Editing a nanobody against a Roseospira CBS domain protein

The starting design is a nanobody that rests its three CDR loops and part of its framework on a loop-rich face of a CBS domain-containing protein from Roseospira.

Starting design: EVQLVESGGGLVQAGGSLRLSCAASGSISSISNTGWYRQAPGKQRVVVASILSDGSTHYSNSVKGRFTISRDNAKNTVYLQMNSLKPEDTAVYYCWLKDRRGNRYWGQGTQVTVSS

Target: MKRLKQIMSTGLATITPTASLKAAAREMDTRSIGMLVVDRDGTLVGTLTDRDIVVRAVREGWDVNNTPVRDVMTEDVRTIDEEDSVVDAARIMAEAQVRRLLVTNARKEIVGTVSLGDLAMRGEDSAAVAEATRGVSAS

Here is the predicted structure of the unmutated complex.
């Protein structure tokens, strides 16, 4: 059974909760990534995706130059240990109705991310992935 | 179903004060951020102020020192005390809240008009 550290995406970037959405978008572009970890003085306080910027700010007509990350970010962030299985990740995603988890090491440091797509493309347990997909998509 | 009800808007003379209130009701999970945006005719909505559940605040530069945001968690109500009002503060003021999952809710807005 594959462990999450074998399939997770690495190369995380951080941003502060007071940074503008424009600064966040620039960071995503510069690093060619679609998600940032929101960090306040060494503490994980949320996550922000490019979809969040589009759906939560741009769609609503908010000024991305002056809207801070904290007004748009997701704070209910779920984590999983890098040694845990694809099945464990799929179960957590379904139960929490999230499409992405942050992956931690033994020291509880964030070392990567795993998405539902990552599980579908790189995981070996198709039944668990299918169940997670149905649970999350229903929402 | 979350409902936000703004009150306290109106017509005020330049230099005057208004206090806006926004009460939240309905099926609210954990509120994380709440605050105020404003929209003048033909303009985009712009940040006025926000406040987190821990009391930390953010103000736009145009209102800093003149406006104060506060919240009463027991009543699920956020307030905006607006002092030293200027004609440029004329706008529809919208209350909003965000829960911890990122779901956003808005009120219908309340008009503030500052005459010279």
């Amino acid at each position: 059974m594959k462990r999450l550290k074998q399939i997770m995406s690495t190369g995380l970037a951080t941003i502060t909760p007071t940074a503008s959405l424009k600064a966040a978008a620039r960071e995503m572009d510069t690093r060619s990534i679609g998600m940032l970890v929101v960090d306040r003085d060494g503490t994980l306080v949320g996550t922000l995706t490019d979809r969040d910027i589009v759906v939560r700010a741009v769609r609503e007509g908010w000024d991305v130059n002056n809207t801070p990350v904290r007004d748009v970010m997701t704070e209910d962030v779920r984590t999983i240990d890098e040694e845990d299985s694809v099945v464990d990740a799929a179960r957590i995603m379904a139960e929490a109705q999230v499409r992405r988890l942050l992956v931690t090491n033994a020291r509880k440091e964030i070392v990567g991310t795993v998405s539902l797509g990552d599980l579908a493309m790189r995981g070996e347990d198709s039944a668990a992935v299918a169940e997670a997909t149905r649970g999350v998509s229903a929402s | 179903e979350v409902q936000l009800v703004e009150s306290g808007g109106g017509l005020v003379q330049a230099g005057g004060s208004l206090r806006l209130s926004c009460a939240a009701s309905g099926s609210i999970s954990s509120i994380s951020n709440t605050g105020w945006y404003r929209q003048a005719p033909g303009k985009q909505r712009v940040v006025v102020a926000s406040i987190l559940s821990d009391g930390s605040t953010h103000y736009s530069n145009s209102v800093k020192g003149r406006f104060t945001i506060s919240r009463d968690n027991a009543k699920n109500t956020v307030y905006l005390q607006m002092n030293s009002l200027k004609p440029e503060d004329t706008a529809v003021y919208y209350c909003w809240l965000k829960d911890r999952r990122g779901n956003r809710y808005w009120g219908q807005g309340t008009q503030v008009t500052v005459s010279s």

Numbering runs sequentially along each chain, not by an antibody scheme, and residues belong to the binder unless marked as the target's. Framework Y37, R45 and W106 gather around target W62, joined by W96 of CDR3. N33 and S50 hydrogen-bond to target D71, while K98, R100 and R101 form salt bridges with the acidic target pair E75 and D76.

All structures and outcomes come from comparing computed models, not from measurements. Each variant is built on the reference, the best design so far.

Q: Would adopting L52Y in CDR2 improve predicted binding?

A: Yes, and this variant becomes the reference. Leucine only grazes target R40 and R70, whereas tyrosine lies against target R70 and hydrogen-bonds to target D71. Its flat ring probably suits the arginine, though R104 also shifts its contacts.

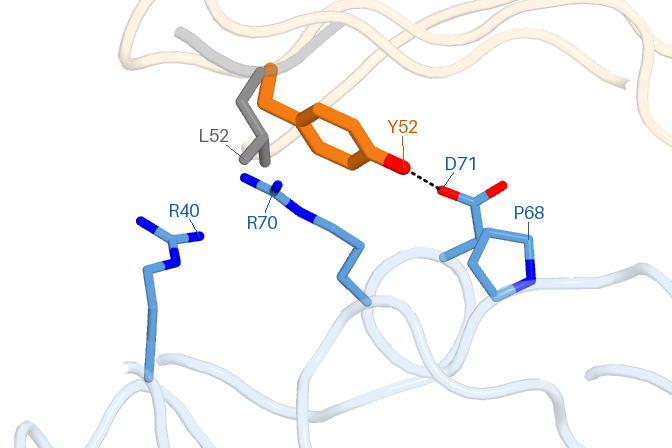
L52Y beside target R70 and D71, with the old side chain gray, the new one orange and target residues blue. Dashes in these pictures mark polar contacts in a single prediction; the text counts only contacts that most of the models share.

Q: Is H58Y in CDR2 deleterious to binding?

A: No, it is predicted to be neutral, so H58 stays. Histidine skims target N66 and P68, and tyrosine's closer fit against that proline brings no apparent benefit.

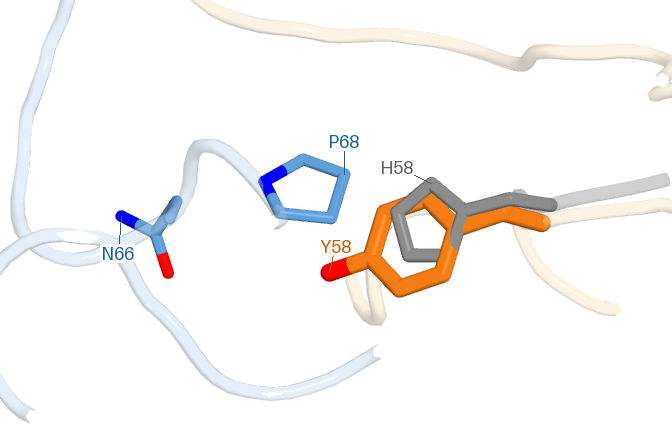
H58Y with target N66 and P68.

Q: N33Q in CDR1 with R100D in CDR3: keep or toss?

A: Toss; predicted binding worsens. Glutamine retains the hydrogen bond to target D71. Aspartate preserves the backbone pairing but loses the salt bridge to target E75 and sits near acidic target D76. Repulsion is plausible, though neither edit is tested alone.

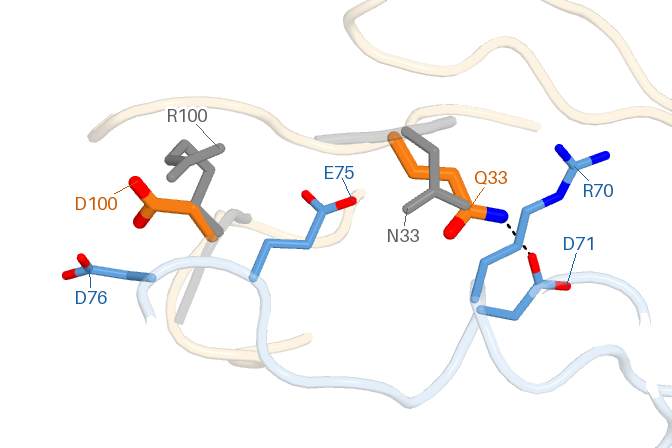
N33Q and R100D with target D71, E75 and D76.

Q: Would K98L in CDR3 bind better or worse than the reference?

A: Worse, the model predicts. Leucine still touches target V72 but gives up the salt bridge to target E75, the hydrogen bond to the target M73 backbone and the contact with target D71. Lysine's charged tip seems to matter in this polar spot.

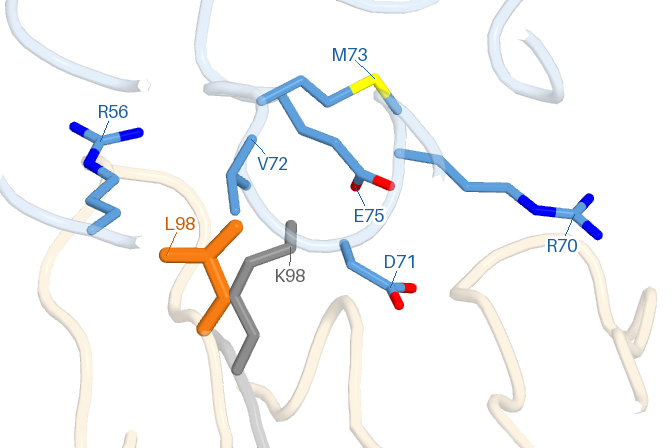
K98L with target D71, V72, M73 and E75.

Q: Would swapping the reference for the Y52W variant be an improvement?

A: No, it is a lateral change in predicted binding. Tryptophan covers target R70 without bonding to target D71, while N33 gains a hydrogen bond to the target backbone. This suggests that the aromatic ring matters more than tyrosine's hydroxyl.

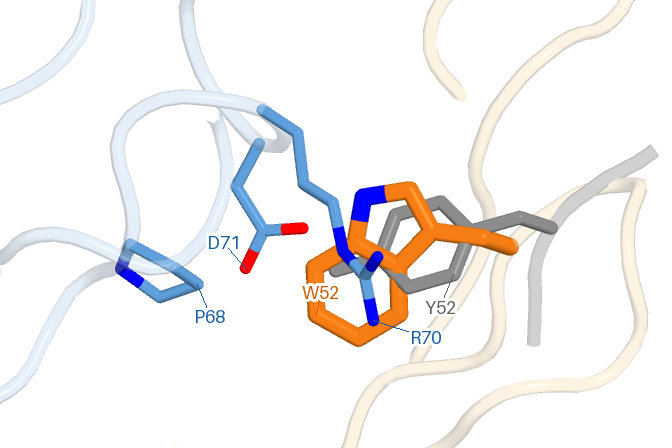
Y52W with target P68, R70 and D71.

Q: Is Y52H with K98W deleterious?

A: Yes, severely so in the prediction. The pair replaces the tyrosine against target R70 and the lysine paired with target E75. The binder can no longer be placed reliably, so its new contacts are unknown and neither edit can be singled out.

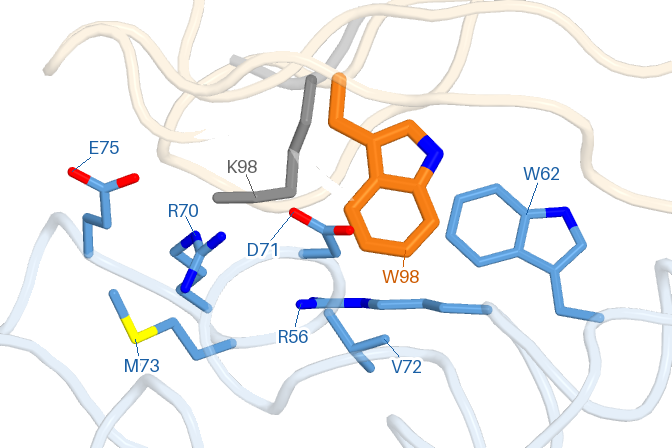
K98W with target D71, V72, M73 and E75.

Q: Y52R with G102N in CDR3: keep or toss?

A: Toss; predicted binding falls sharply. Arginine would bring positive charge toward target R70, and asparagine adds bulk where glycine brushes target R56 and M73. Either might interfere, but there is no dependable model of the complex to check.

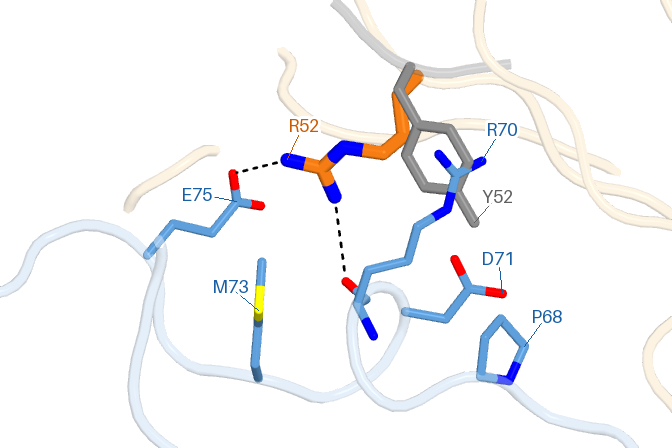
Y52R with target P68, R70 and D71.

Q: Would R101L in CDR3 bind better or worse?

A: Worse than the reference, as computed. Arginine forms a salt bridge with target D76 and hydrogen-bonds to the backbone of target A96 and Q97. Leucine merely leans on the aspartate, probably a poor partner for a hydrocarbon side chain.

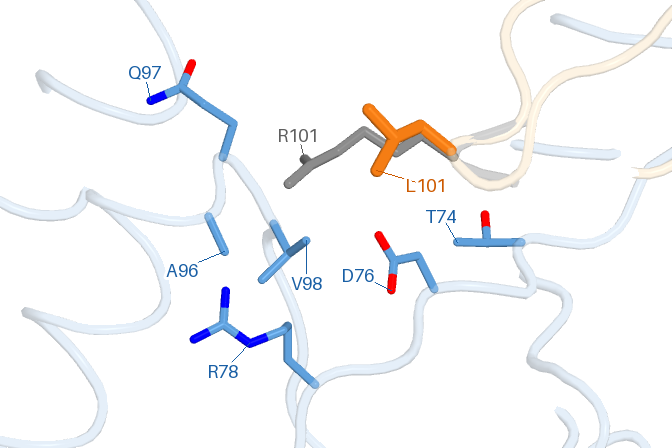
R101L with target D76, A96 and Q97.

Q: Would adopting R101K improve on the reference?

A: No, predicted binding is level. Lysine keeps the hydrogen bond to target A96 but loses the salt bridge to target D76. Set beside the leucine result, this suggests that a positive hydrogen-bond donor is useful here even without that particular bridge.

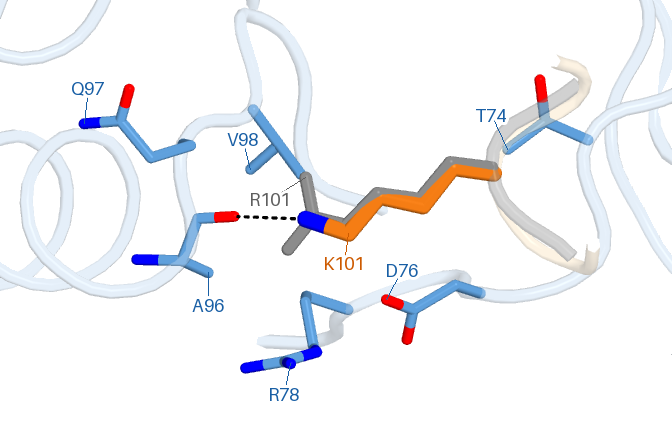
R101K with target D76, R78 and A96.

Q: Does R100L with R101L harm binding?

A: Yes, it is predicted to. Backbone pairing with target E75 and D76 survives, but both arginines' salt bridges give way to simple packing. R101L is already a setback alone, so the share due to R100L is unclear.

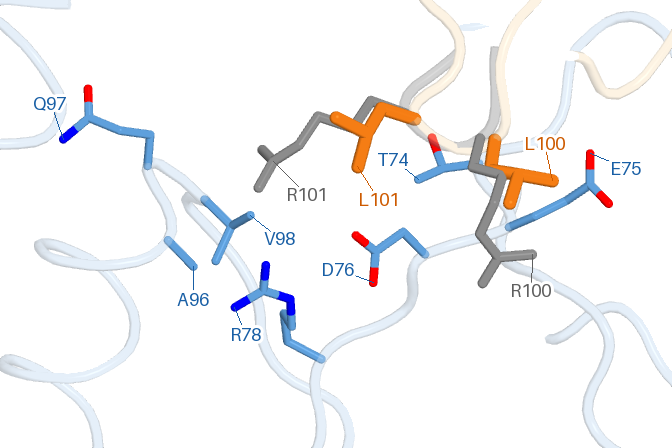
R100L and R101L with target E75 and D76.

Q: N33Y with G102A: keep or toss?

A: Either; predicted binding is about the same, and the reference stays. Tyrosine trades the hydrogen bond to target D71 for packing, and alanine meets target R56 more fully than glycine does. These gains may offset contacts lost at Q44, R45 and S50.

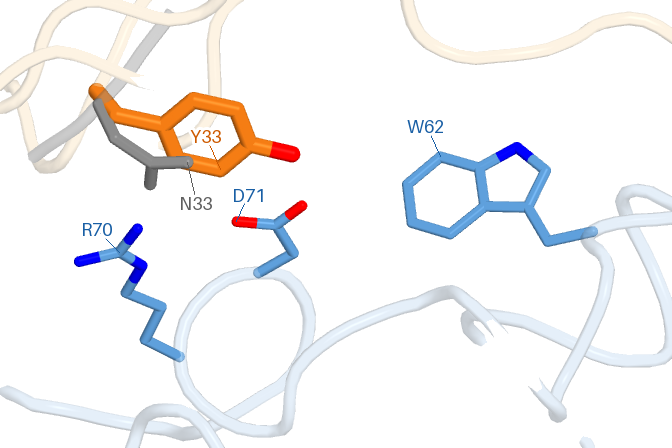
N33Y with target W62, R70 and D71.

Q: Would N33H bind better or worse than the reference?

A: Worse, by prediction. Histidine keeps the hydrogen bond to target D71 and adds packing there, while R104 loses a bond to the target V55 backbone. The contacts do not clearly explain the decline.

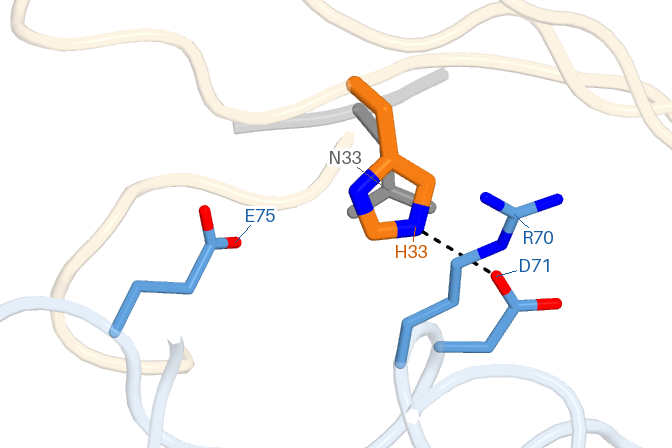
N33H with target R70, D71 and E75.

Q: Would switching to K98P with G102T be an improvement?

A: No, it is a large predicted setback. Proline holds none of lysine's contacts, including the salt bridge to target E75, and threonine hardly reaches target R56. R100 also loses part of its backbone pairing, so the edits may together distort CDR3.

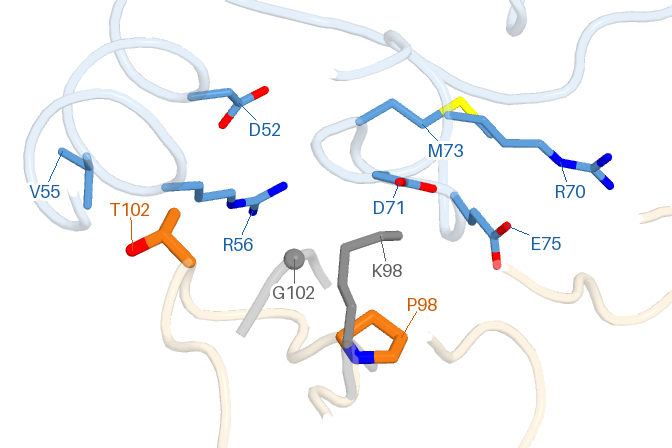
K98P and G102T with target R56, D71 and E75.

Q: Is S32N in CDR1 with W96Y in CDR3 deleterious?

A: No, the computed effect is neutral. Position 32 exchanges a hydrogen bond to target E75 for packing. Position 96 does the reverse, giving up packing against target W62 and D71 for a hydrogen bond to the latter. R100 loses its salt bridge with no net cost evident.

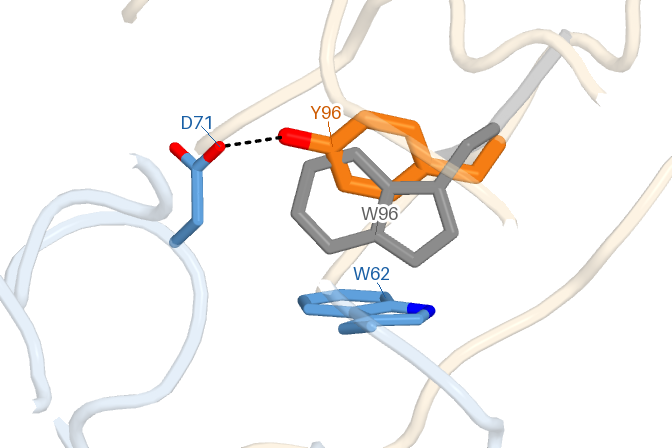
W96Y with target W62 and D71.

Q: S50D in CDR2 with R100F: keep or toss?

A: Toss; binding is predicted to be far worse, and no trustworthy placement emerges. Aspartate puts an acid where serine bonds to acidic target D71, and phenylalanine cannot form a salt bridge with target E75. Either could contribute.

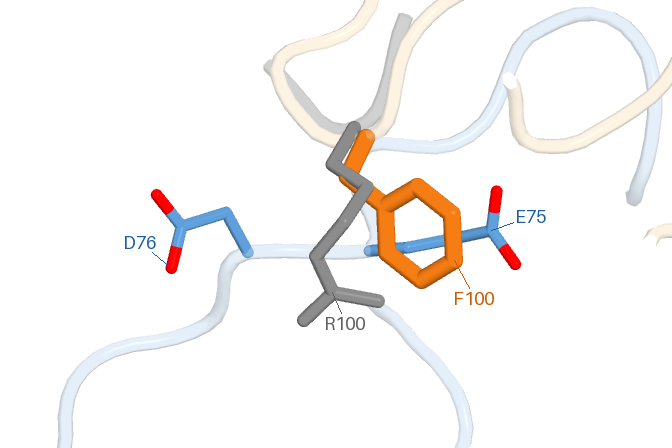
R100F with target E75 and D76.

Q: Would S56E in CDR2 with G102D bind better or worse?

A: Far better in the prediction, and this variant becomes the reference. Serine's hydrogen bond to target R70 gives way to glutamate's salt bridges with target R40 and R70. Where glycine makes little contact, D102 rests on target T74 and hydrogen-bonds to the backbone of target E75 and D76, despite their like charge. N33 also moves from target D71 to target E75. Both edits plausibly help, but their effects cannot be separated.

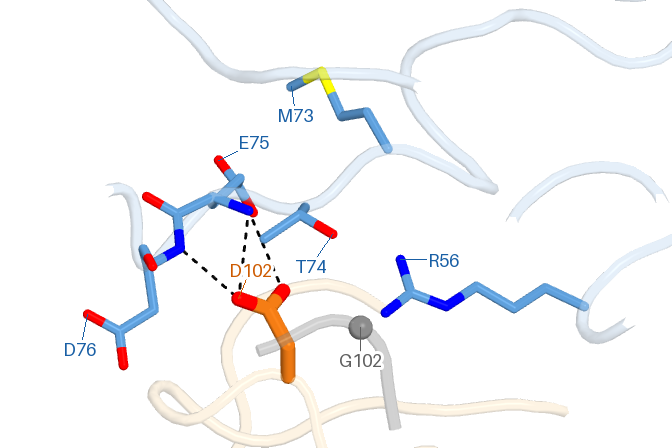
G102D with target T74, E75 and D76.

Q: Would adopting D102E improve on this reference?

A: No, it is predicted to be a sideways step, so D102 stays. The longer acid keeps the hydrogen bonds to the backbone of target E75 and D76, which may explain the tolerance, even though R101 loses its salt bridge.

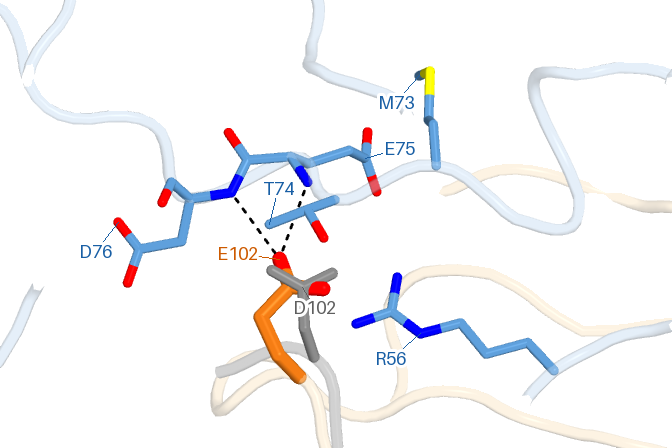
D102E with target T74, E75 and D76.

Q: Is K98Y deleterious to binding?

A: Yes, the predicted loss is large. Tyrosine forfeits the packing and salt bridge with target E75 and only brushes target D71 and M73. R101 and D102 lose contacts too, suggesting that lysine helps position the loop.

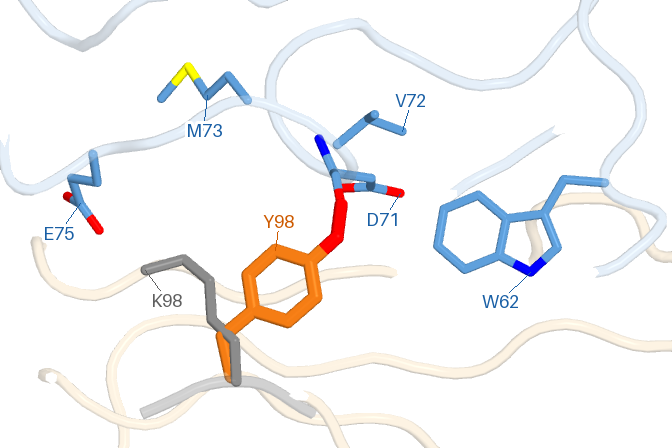
K98Y with target D71, M73 and E75.

The best design overall carries L52Y, S56E and G102D. It is predicted to bind far better than the start, with a confidently modelled interface.

Final design: EVQLVESGGGLVQAGGSLRLSCAASGSISSISNTGWYRQAPGKQRVVVASIYSDGETHYSNSVKGRFTISRDNAKNTVYLQMNSLKPEDTAVYYCWLKDRRDNRYWGQGTQVTVSS

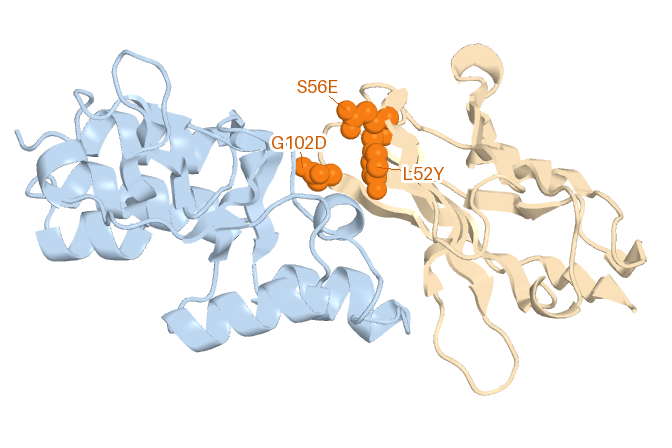
The final complex, with the target pale blue, the binder pale orange and the side chains that differ from the start as orange spheres.

The predictions favor a binder that matches two oppositely charged patches. Facing target R40 and R70, they favor an aromatic tyrosine or tryptophan at 52, with acidic D54 and E56 alongside. Facing target E75 and D76, they favor lysine at 98 and arginine or lysine at 101. Either acid fits at 102, where it reaches the target backbone, although the gain is seen only together with S56E.

Around these patches, S50 bonds to target D71, and Y37, R45, W96 and W106 surround target W62, though those framework residues are untested. The predictions argue against replacing K98, against leucine at 101 and against histidine at 33. Less certainly, since the evidence comes from paired edits, they discourage like charges at 50, 52 and 100, opposite target D71, R70 and D76 respectively.